The target was a choline kinase from Mucilaginibacter, possibly a single domain of it. Its binding site was largely helical, with aromatic and aliphatic side chains interspersed with charged ones.

Target sequence: MVEITNLKSSFKKLGMGAQFIQQAERLGVHTLGDIMKANLPALKQNKEFTYSWYIDVLNLLKKHNLLRKFQERQWS

Starting nanobody: DVQLVESGGGLVQAGGSLRLSCAASGFTGIVIIAMWGRQAPGKGREWVSGIYLKVDTIYYADSVKGRFTISRDNAKNTLYLQMNNLKPEDTALYYCAREVSSPYFYDYWGQGTQVTVSS

The predicted pose of the binder on its target:
């Protein structure tokens, strides 16, 4: 059984670096929960939404077994 | 011209197999996600399977795990869906899609290929 990730934990507690956190702040996201419920099409139009930041997000979601659920929410 | 073209659909009896192909052309951006979805009559769109290319992750919906296999051929720029042990509930219009980066983040969709599974 995969451990349940606390969706309210800060990115710092999740081990993300300062650059990632600063970009997340400028995008208005603070937690994994914020990412899961985000309007991804709107975020992708923000200039602070970069390829490298997005890959970091996908790796974080993968690490916490949320990537499948994230994709399902974008398609529903 | 950016295109995604699905093929390989058809009529098959339950228990049978089909292999879907999605040929991509005209893309200049980095492919982040390559994926298959389906829409059955009278139902909403359903996510079937996908590849997150940059994080080496393959995803399958629970309803198809163990029966469907996603793969791709980079040299042919083609995405595949091998569908085994097909069931009537797999009947749907199947489409491929991509998420790309450069110059903008875009989601692209094909027009779909029909799969019909008879009992």
């Amino acid at each position: 059984m995969v451990e349940i990730t606390n969706l309210k934990s800060s990115f710092k507690k999740l081990g993300m670096g300062a650059q990632f956190i600063q970009q997340a702040e400028r995008l208005g996201v603070h937690t994994l929960g914020d990412i899961m419920k985000a309007n991804l099409p709107a975020l992708k139009q923000n200039k602070e939404f970069t390829y490298s930041w997005y890959i970091d997000v996908l790796n974080l979601l993968k690490k916490h077994n949320l990537l499948r659920k994230f994709q399902e929410r974008q398609w529903s | 011209d950016v295109q995604l073209v699905e093929s390989g659909g058809g009529l098959v009896q339950a228990g049978g197999s089909l292999r879907l192909s999605c040929a991509a052309s005209g893309f200049t951006g980095i492919v982040i996600i390559a994926m298959w979805g389906r829409q059955a009559p009278g139902k909403g769109r359903e996510w079937v399977s996908g590849i997150y290319l940059k994080v080496d992750t393959i995803y399958y919906a629970d309803s198809v795990k163990g029966r469907f296999t996603i793969s791709r051929d980079n040299a042919k720029n083609t995405l595949y869906l091998q569908m085994n042990n097909l069931k009537p509930e797999d009947t749907a219009l199947y489409y491929c899609a991509r998420e790309v980066s450069s110059p903008y983040f875009y989601d692209y969709w094909g027009q779909g290929t029909q799969v019909t599974v008879s009992s």

Numbering ran sequentially along each chain, not by an antibody scheme. Initially, the nanobody's CDR1 and CDR3 loops met target Tyr51 and Tyr54, CDR2 covered target Leu58 and Leu67, and the framework reached target Arg68 and Trp75. All structures and binding outcomes were computed, and none was measured.

## Design 1: I30V/V55Q

I30V/V55Q, in CDR1 and CDR2, was predicted to impair binding severely. Binder Ile30 had rested against target Tyr51, and Val55 against target Leu58 and Asn59. Shortening one and making the other polar may have weakened both patches, but no reliable pose emerged. The starting design remained the current lead.

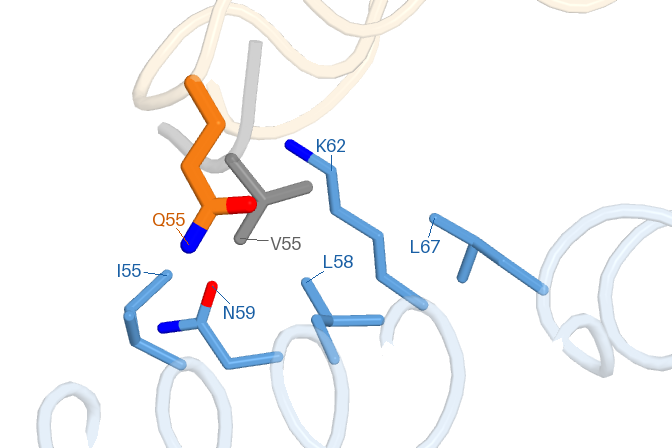
V55Q laid onto the earlier pose near target Leu58, Asn59 and Lys62, with the old side chain gray, the new one orange and target residues blue. The close-ups each come from a single predicted structure, whose polar contacts are dashed; the description keeps to bonds found in a majority of the models.

## Design 2: S101Y

With S101Y in CDR3, computed binding went up sharply. Serine had only grazed target Tyr51, whereas tyrosine packed against it, probably because a ring offers more reach and surface. Binder Thr57 also gained a hydrogen bond to target Lys62. This design became the current lead.

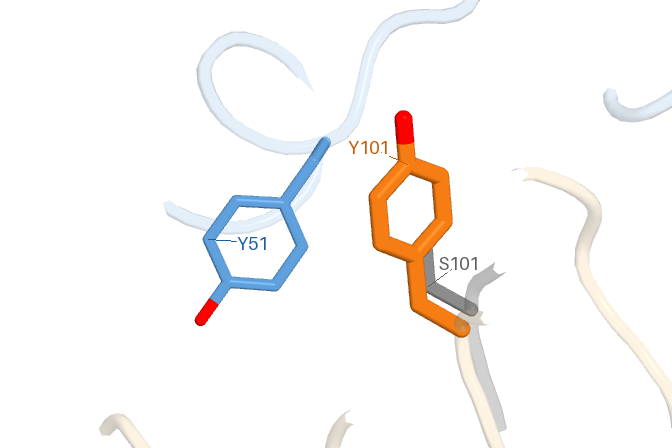
S101Y beside target Tyr51.

## Design 3: K54N

The CDR2 edit K54N was predicted to impair binding and was dropped. Both side chains lay against target Ile55, though lysine's longer hydrocarbon stem may have suited that nonpolar neighbour better. Nearby, binder Val55 gained packing with target Lys62, while binder Thr57 lost target Leu67.

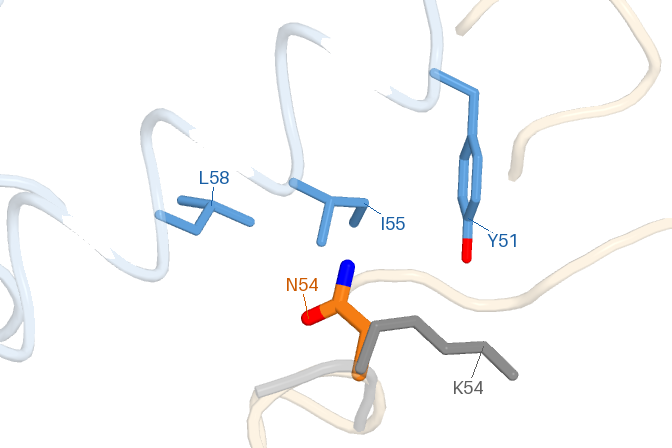
K54N with target Tyr51, Ile55 and Leu58.

## Design 4: A34M

A34M in CDR1 left computed binding essentially unchanged. Neither alanine nor the larger methionine touched the target consistently, and the current lead stood.

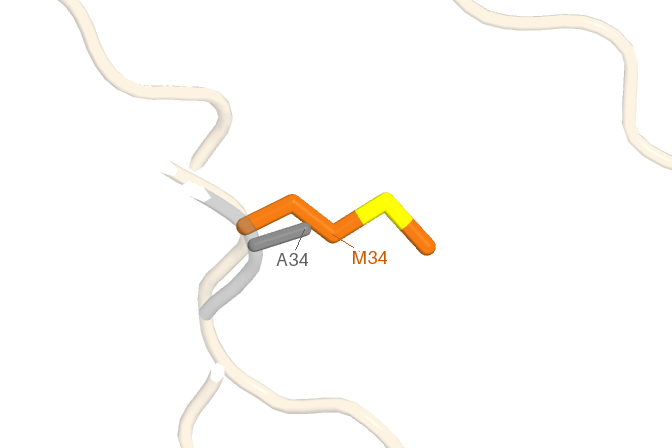
A34M, with no target residue near enough to be drawn.

## Design 5: I30R/F105T

Computed binding went down steeply with I30R/F105T, which was discarded. In CDR3, Phe105 had nestled among target Lys44, Phe49, Thr50, Tyr51 and Tyr54, a surface threonine could hardly cover. Binder Arg30 meanwhile put a charge where isoleucine had met target Tyr51. Either edit could explain the lack of a credible complex.

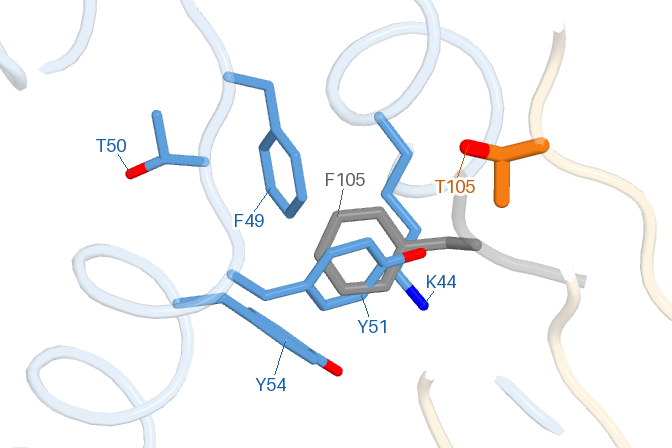
F105T among target Lys44, Phe49, Thr50, Tyr51 and Tyr54.

## Design 6: Y106A

Y106A made little difference to predicted binding and was not retained. Although next to Phe105 in CDR3, this tyrosine had no stable target contact, and neither did alanine, which suggested that the ring was dispensable.

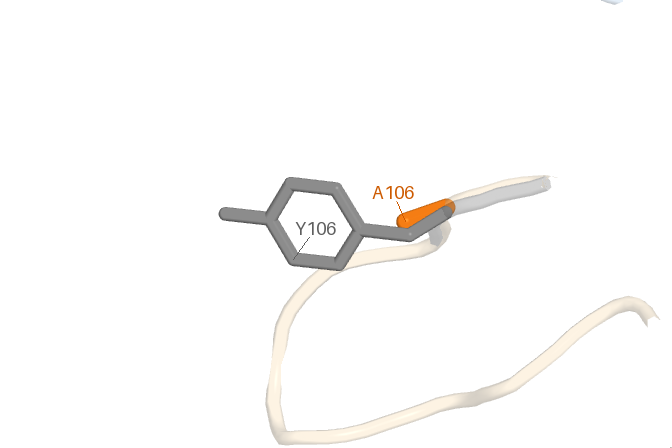
Y106A, with no target residue within drawing range.

## Design 7: V55I

Computed binding held level with V55I. Like valine, the binder's new isoleucine lay against target Leu58 and Asn59 and made a backbone hydrogen bond to target Lys62. Binder Ile32 lost its packing with target Tyr54 at no evident net cost. The current lead kept valine.

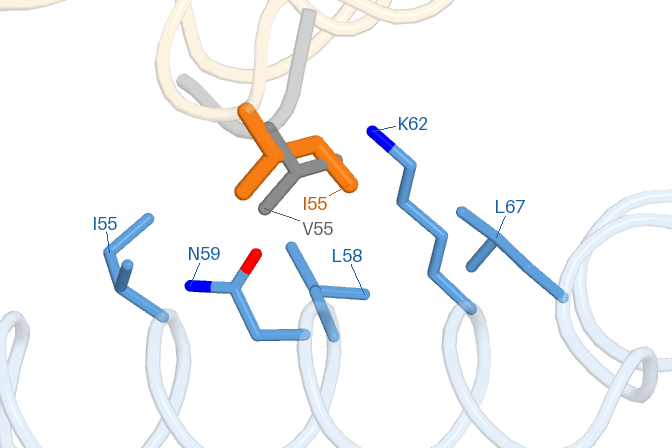
V55I near target Leu58, Asn59 and Lys62.

## Design 8: D107A

D107A in CDR3 was predicted to impair binding, so aspartate stayed. It had formed a salt bridge with target Lys44 in the starting design, though it only brushed that residue in the current lead. Alanine made no lasting contact, and binder Glu99 lost its packing with target Tyr54. Negative charge near the lysine plausibly helped even without close contact.

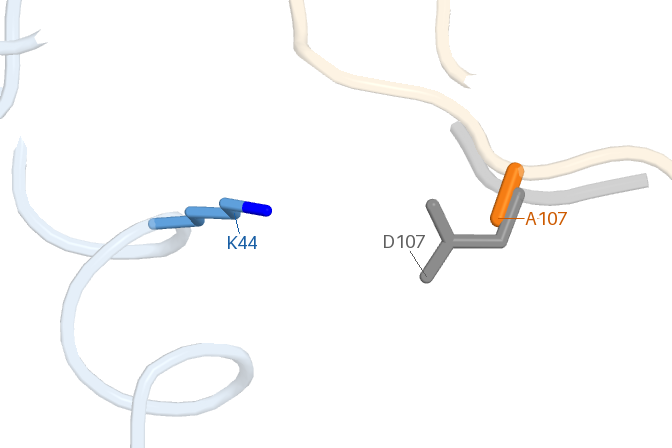
D107A beside target Lys44.

## Design 9: Y52F

Y52F in CDR2 had no appreciable effect on computed binding and was not adopted. Phenylalanine stayed against target Leu67 and Gln71 but gave up tyrosine's hydrogen bond to Gln71 and contact with Leu58. Binder Val55 gained packing with target Lys62, while binder Thr57 lost target Leu67. The hydroxyl appeared inessential.

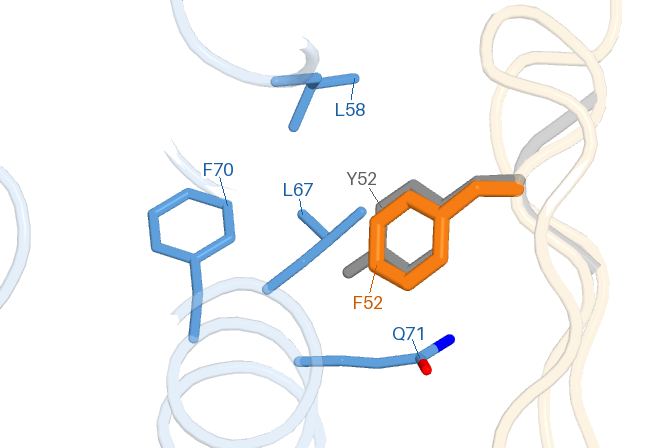
Y52F with target Leu58, Leu67, Phe70 and Gln71.

## Design 10: Y52M/E99Y

Y52M/E99Y was predicted to impair binding greatly and was rejected. Methionine removed the ring lying against target Leu58, Leu67 and Gln71. Replacing Glu99 in CDR3 removed the carboxylate that paired with target Lys44 and hydrogen-bonded to target Tyr54. No dependable pose resulted, and the two effects could not be separated.

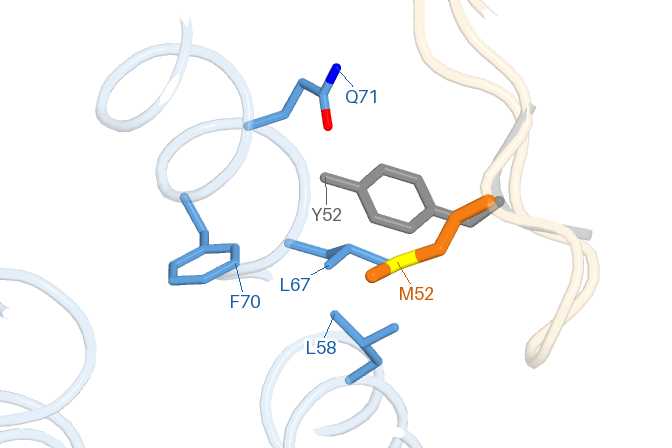
Y52M laid onto the earlier pose near target Leu58, Leu67 and Gln71.

## Design 11: Y52Q/Y101I

With Y52Q/Y101I, computed binding went far down, leaving the current lead in place. The binder lost two rings, one facing target Leu58, Leu67 and Gln71, the other target Tyr51. Polar glutamine or branched isoleucine may have substituted poorly, but their placement was too uncertain to tell.

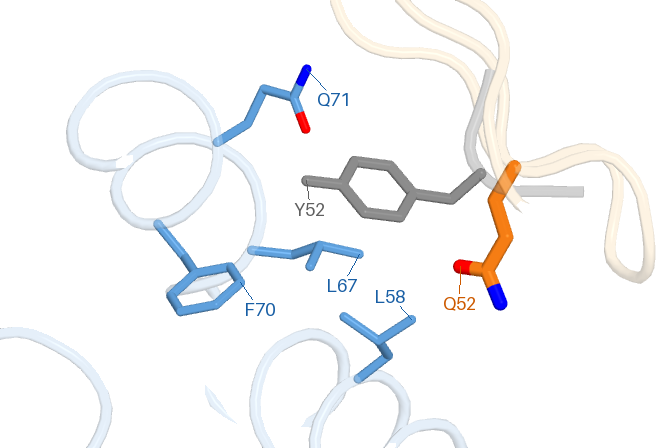
Y52Q superimposed on the earlier pose beside target Leu58, Leu67 and Gln71.

## Design 12: V55Y/A97E

A large drop in predicted binding followed V55Y/A97E, and neither edit was kept. Tyrosine added bulk where valine had met target Leu58 and Asn59, while glutamate introduced charge where Ala97 of CDR3 had rested against target Trp75. The complex could not be modelled reliably.

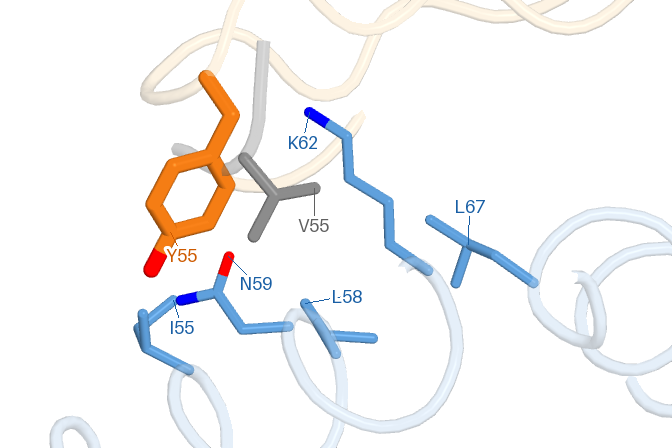
V55Y laid onto the earlier pose near target Leu58, Asn59 and Leu67.

## Design 13: Y52R/Y101F

Y52R/Y101F was predicted to impair binding heavily and was set aside without a trustworthy pose. Phenylalanine preserved the ring that had met target Tyr51, whereas arginine brought charge to a position facing target Leu58 and Leu67. Chemistry made arginine the likelier cause, although neither edit was tested alone.

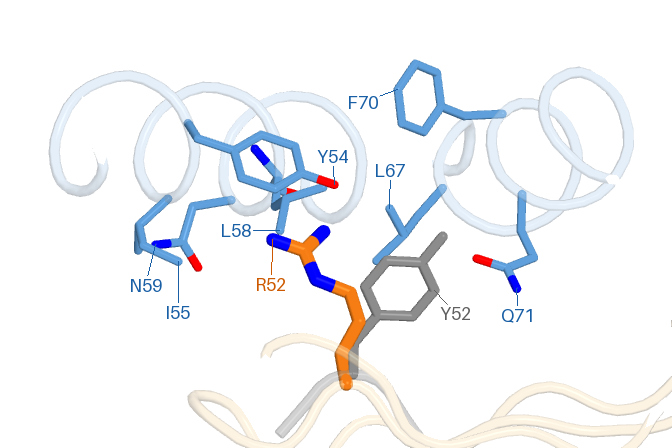
Y52R placed on the earlier pose among target Leu58, Leu67, Phe70 and Gln71.

## Design 14: V55Y

On its own, V55Y left computed binding about the same and was not carried forward. Tyrosine retained target Leu58 and Asn59, reached Leu67 as binder Thr57 lost it, and exchanged the hydrogen bond to target Lys62 for bonds to Asn59. This tolerance implicated A97E in design 12, perhaps through burial of its charge against target Trp75.

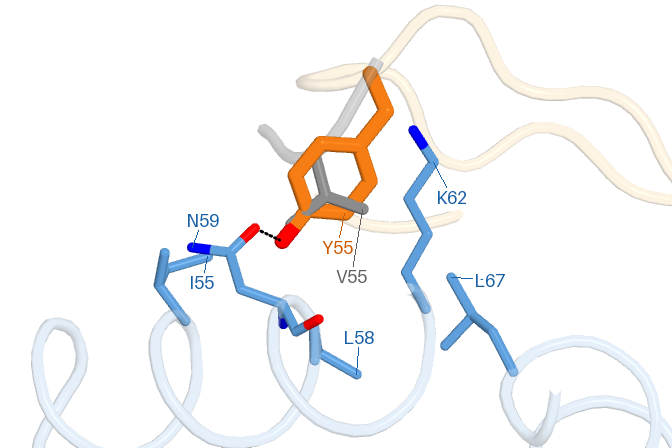
V55Y with target Leu58, Asn59, Lys62 and Leu67.

## Design 15: A34M/Y104R

A34M/Y104R was predicted to improve binding, and both edits entered the current lead. Neither position had engaged the target steadily before. Now Met34 grazed target Gln71 and Arg104 of CDR3 grazed target Gln45, while binder Thr57 lost target Leu67. Since A34M alone had been neutral, Y104R or the combination seemed responsible, but such faint contacts did not explain the gain.

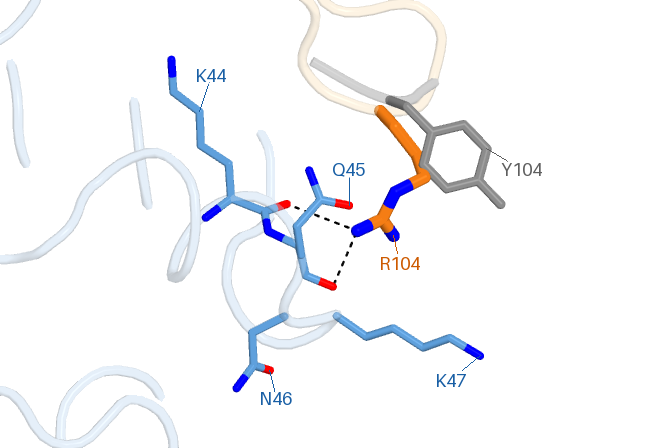
Y104R near target Lys44, Gln45, Asn46 and Lys47.

## Design 16: Y101P

Computed binding went down drastically with Y101P, which was discarded. Proline removed the ring that had lain against target Tyr51, and its constrained backbone may also have distorted CDR3. No convincing pose was obtained.

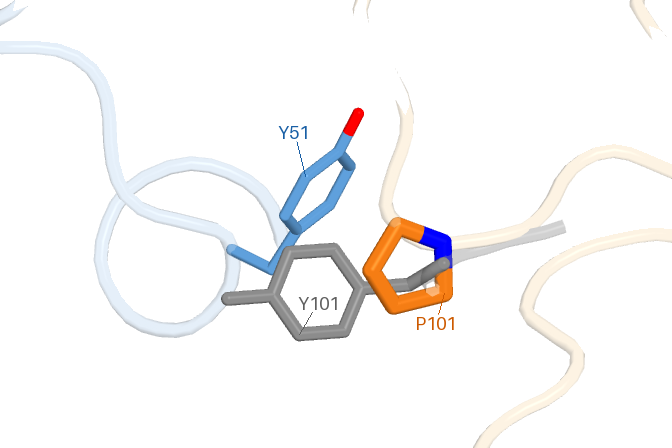
Y101P beside target Tyr51.

## Design 17: Y101S

The reversion Y101S was predicted to impair binding, though less than proline had. Packing with target Tyr51 dwindled to a glancing touch, supporting the aromatic explanation for design 2. The current lead kept tyrosine.

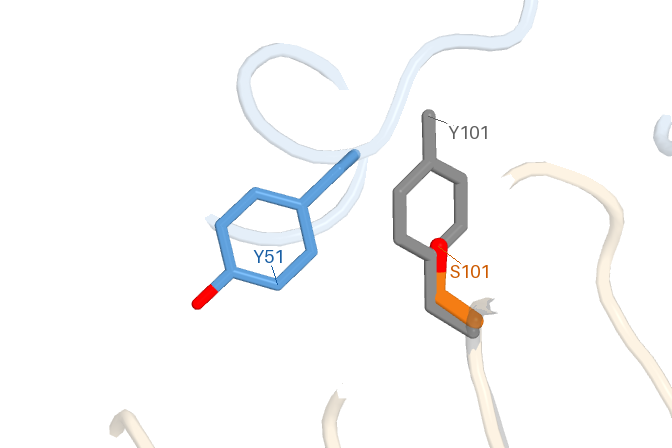
Y101S next to target Tyr51.

## Design 18: R98Y

With R98Y in CDR3, computed binding went up, and the edit joined the current lead. Arginine had skimmed target Trp75, while tyrosine made no persistent contact, so the benefit was probably indirect. Framework Trp47 and Tyr95 gained packing with target Trp75 as binder Ile33 and Glu99 lost it. Binder Met35 also gained target Gln71, and binder Tyr52 lost target Leu58.

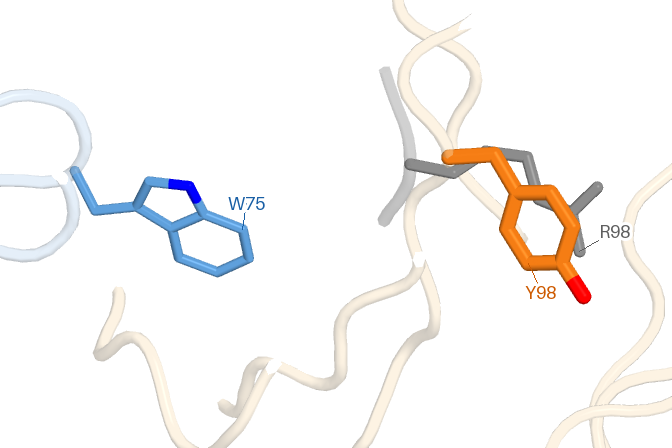
R98Y near target Trp75.

## The final design and its interface

Design 18 ranked highest, carrying A34M/R98Y/S101Y/Y104R. Its interface was modelled with confidence, and its predicted binding was far better than that of the start.

Final sequence: DVQLVESGGGLVQAGGSLRLSCAASGFTGIVIIMMWGRQAPGKGREWVSGIYLKVDTIYYADSVKGRFTISRDNAKNTLYLQMNNLKPEDTALYYCAYEVYSPRFYDYWGQGTQVTVSS

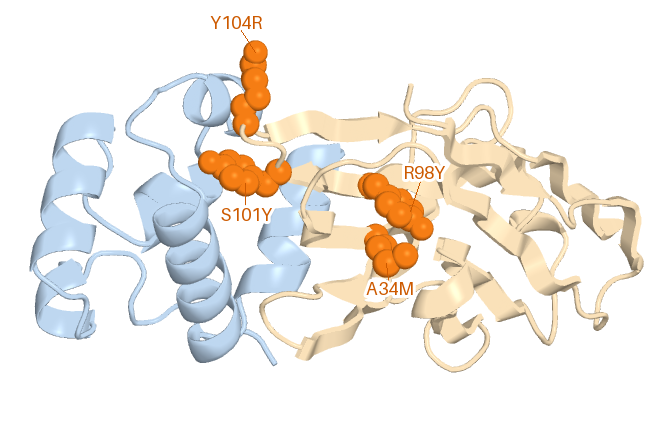
The final complex, with the target pale blue, the binder pale orange and the A34M/R98Y/S101Y/Y104R side chains as orange spheres.

The predictions favored aromatic and aliphatic cover around target Tyr51 and Tyr54, supplied by binder Ile30, Ile32, Tyr101 and Phe105, with the clearest evidence for Tyr101. Acidic side chains at binder positions 99 and 107 complemented target Lys44, as framework Asp62 did target Arg68. In CDR2, tyrosine or phenylalanine suited position 52, lysine outranked asparagine at 54, and valine, isoleucine and tyrosine were comparable at 55. Target Trp75 was met by uncharged binder residues: Met35, Trp47, Tyr95, Ala97 and Trp109. Binder Tyr98, and Arg104 together with Met34, were favored despite little direct contact.

The predictions disfavored serine and especially proline at binder position 101, alanine at 107 and, by inference, glutamate at 97. Replacing Ile30, Glu99 or Phe105, removing the ring at 52, or placing glutamine at 55 also appeared risky, although those edits were tested only in pairs.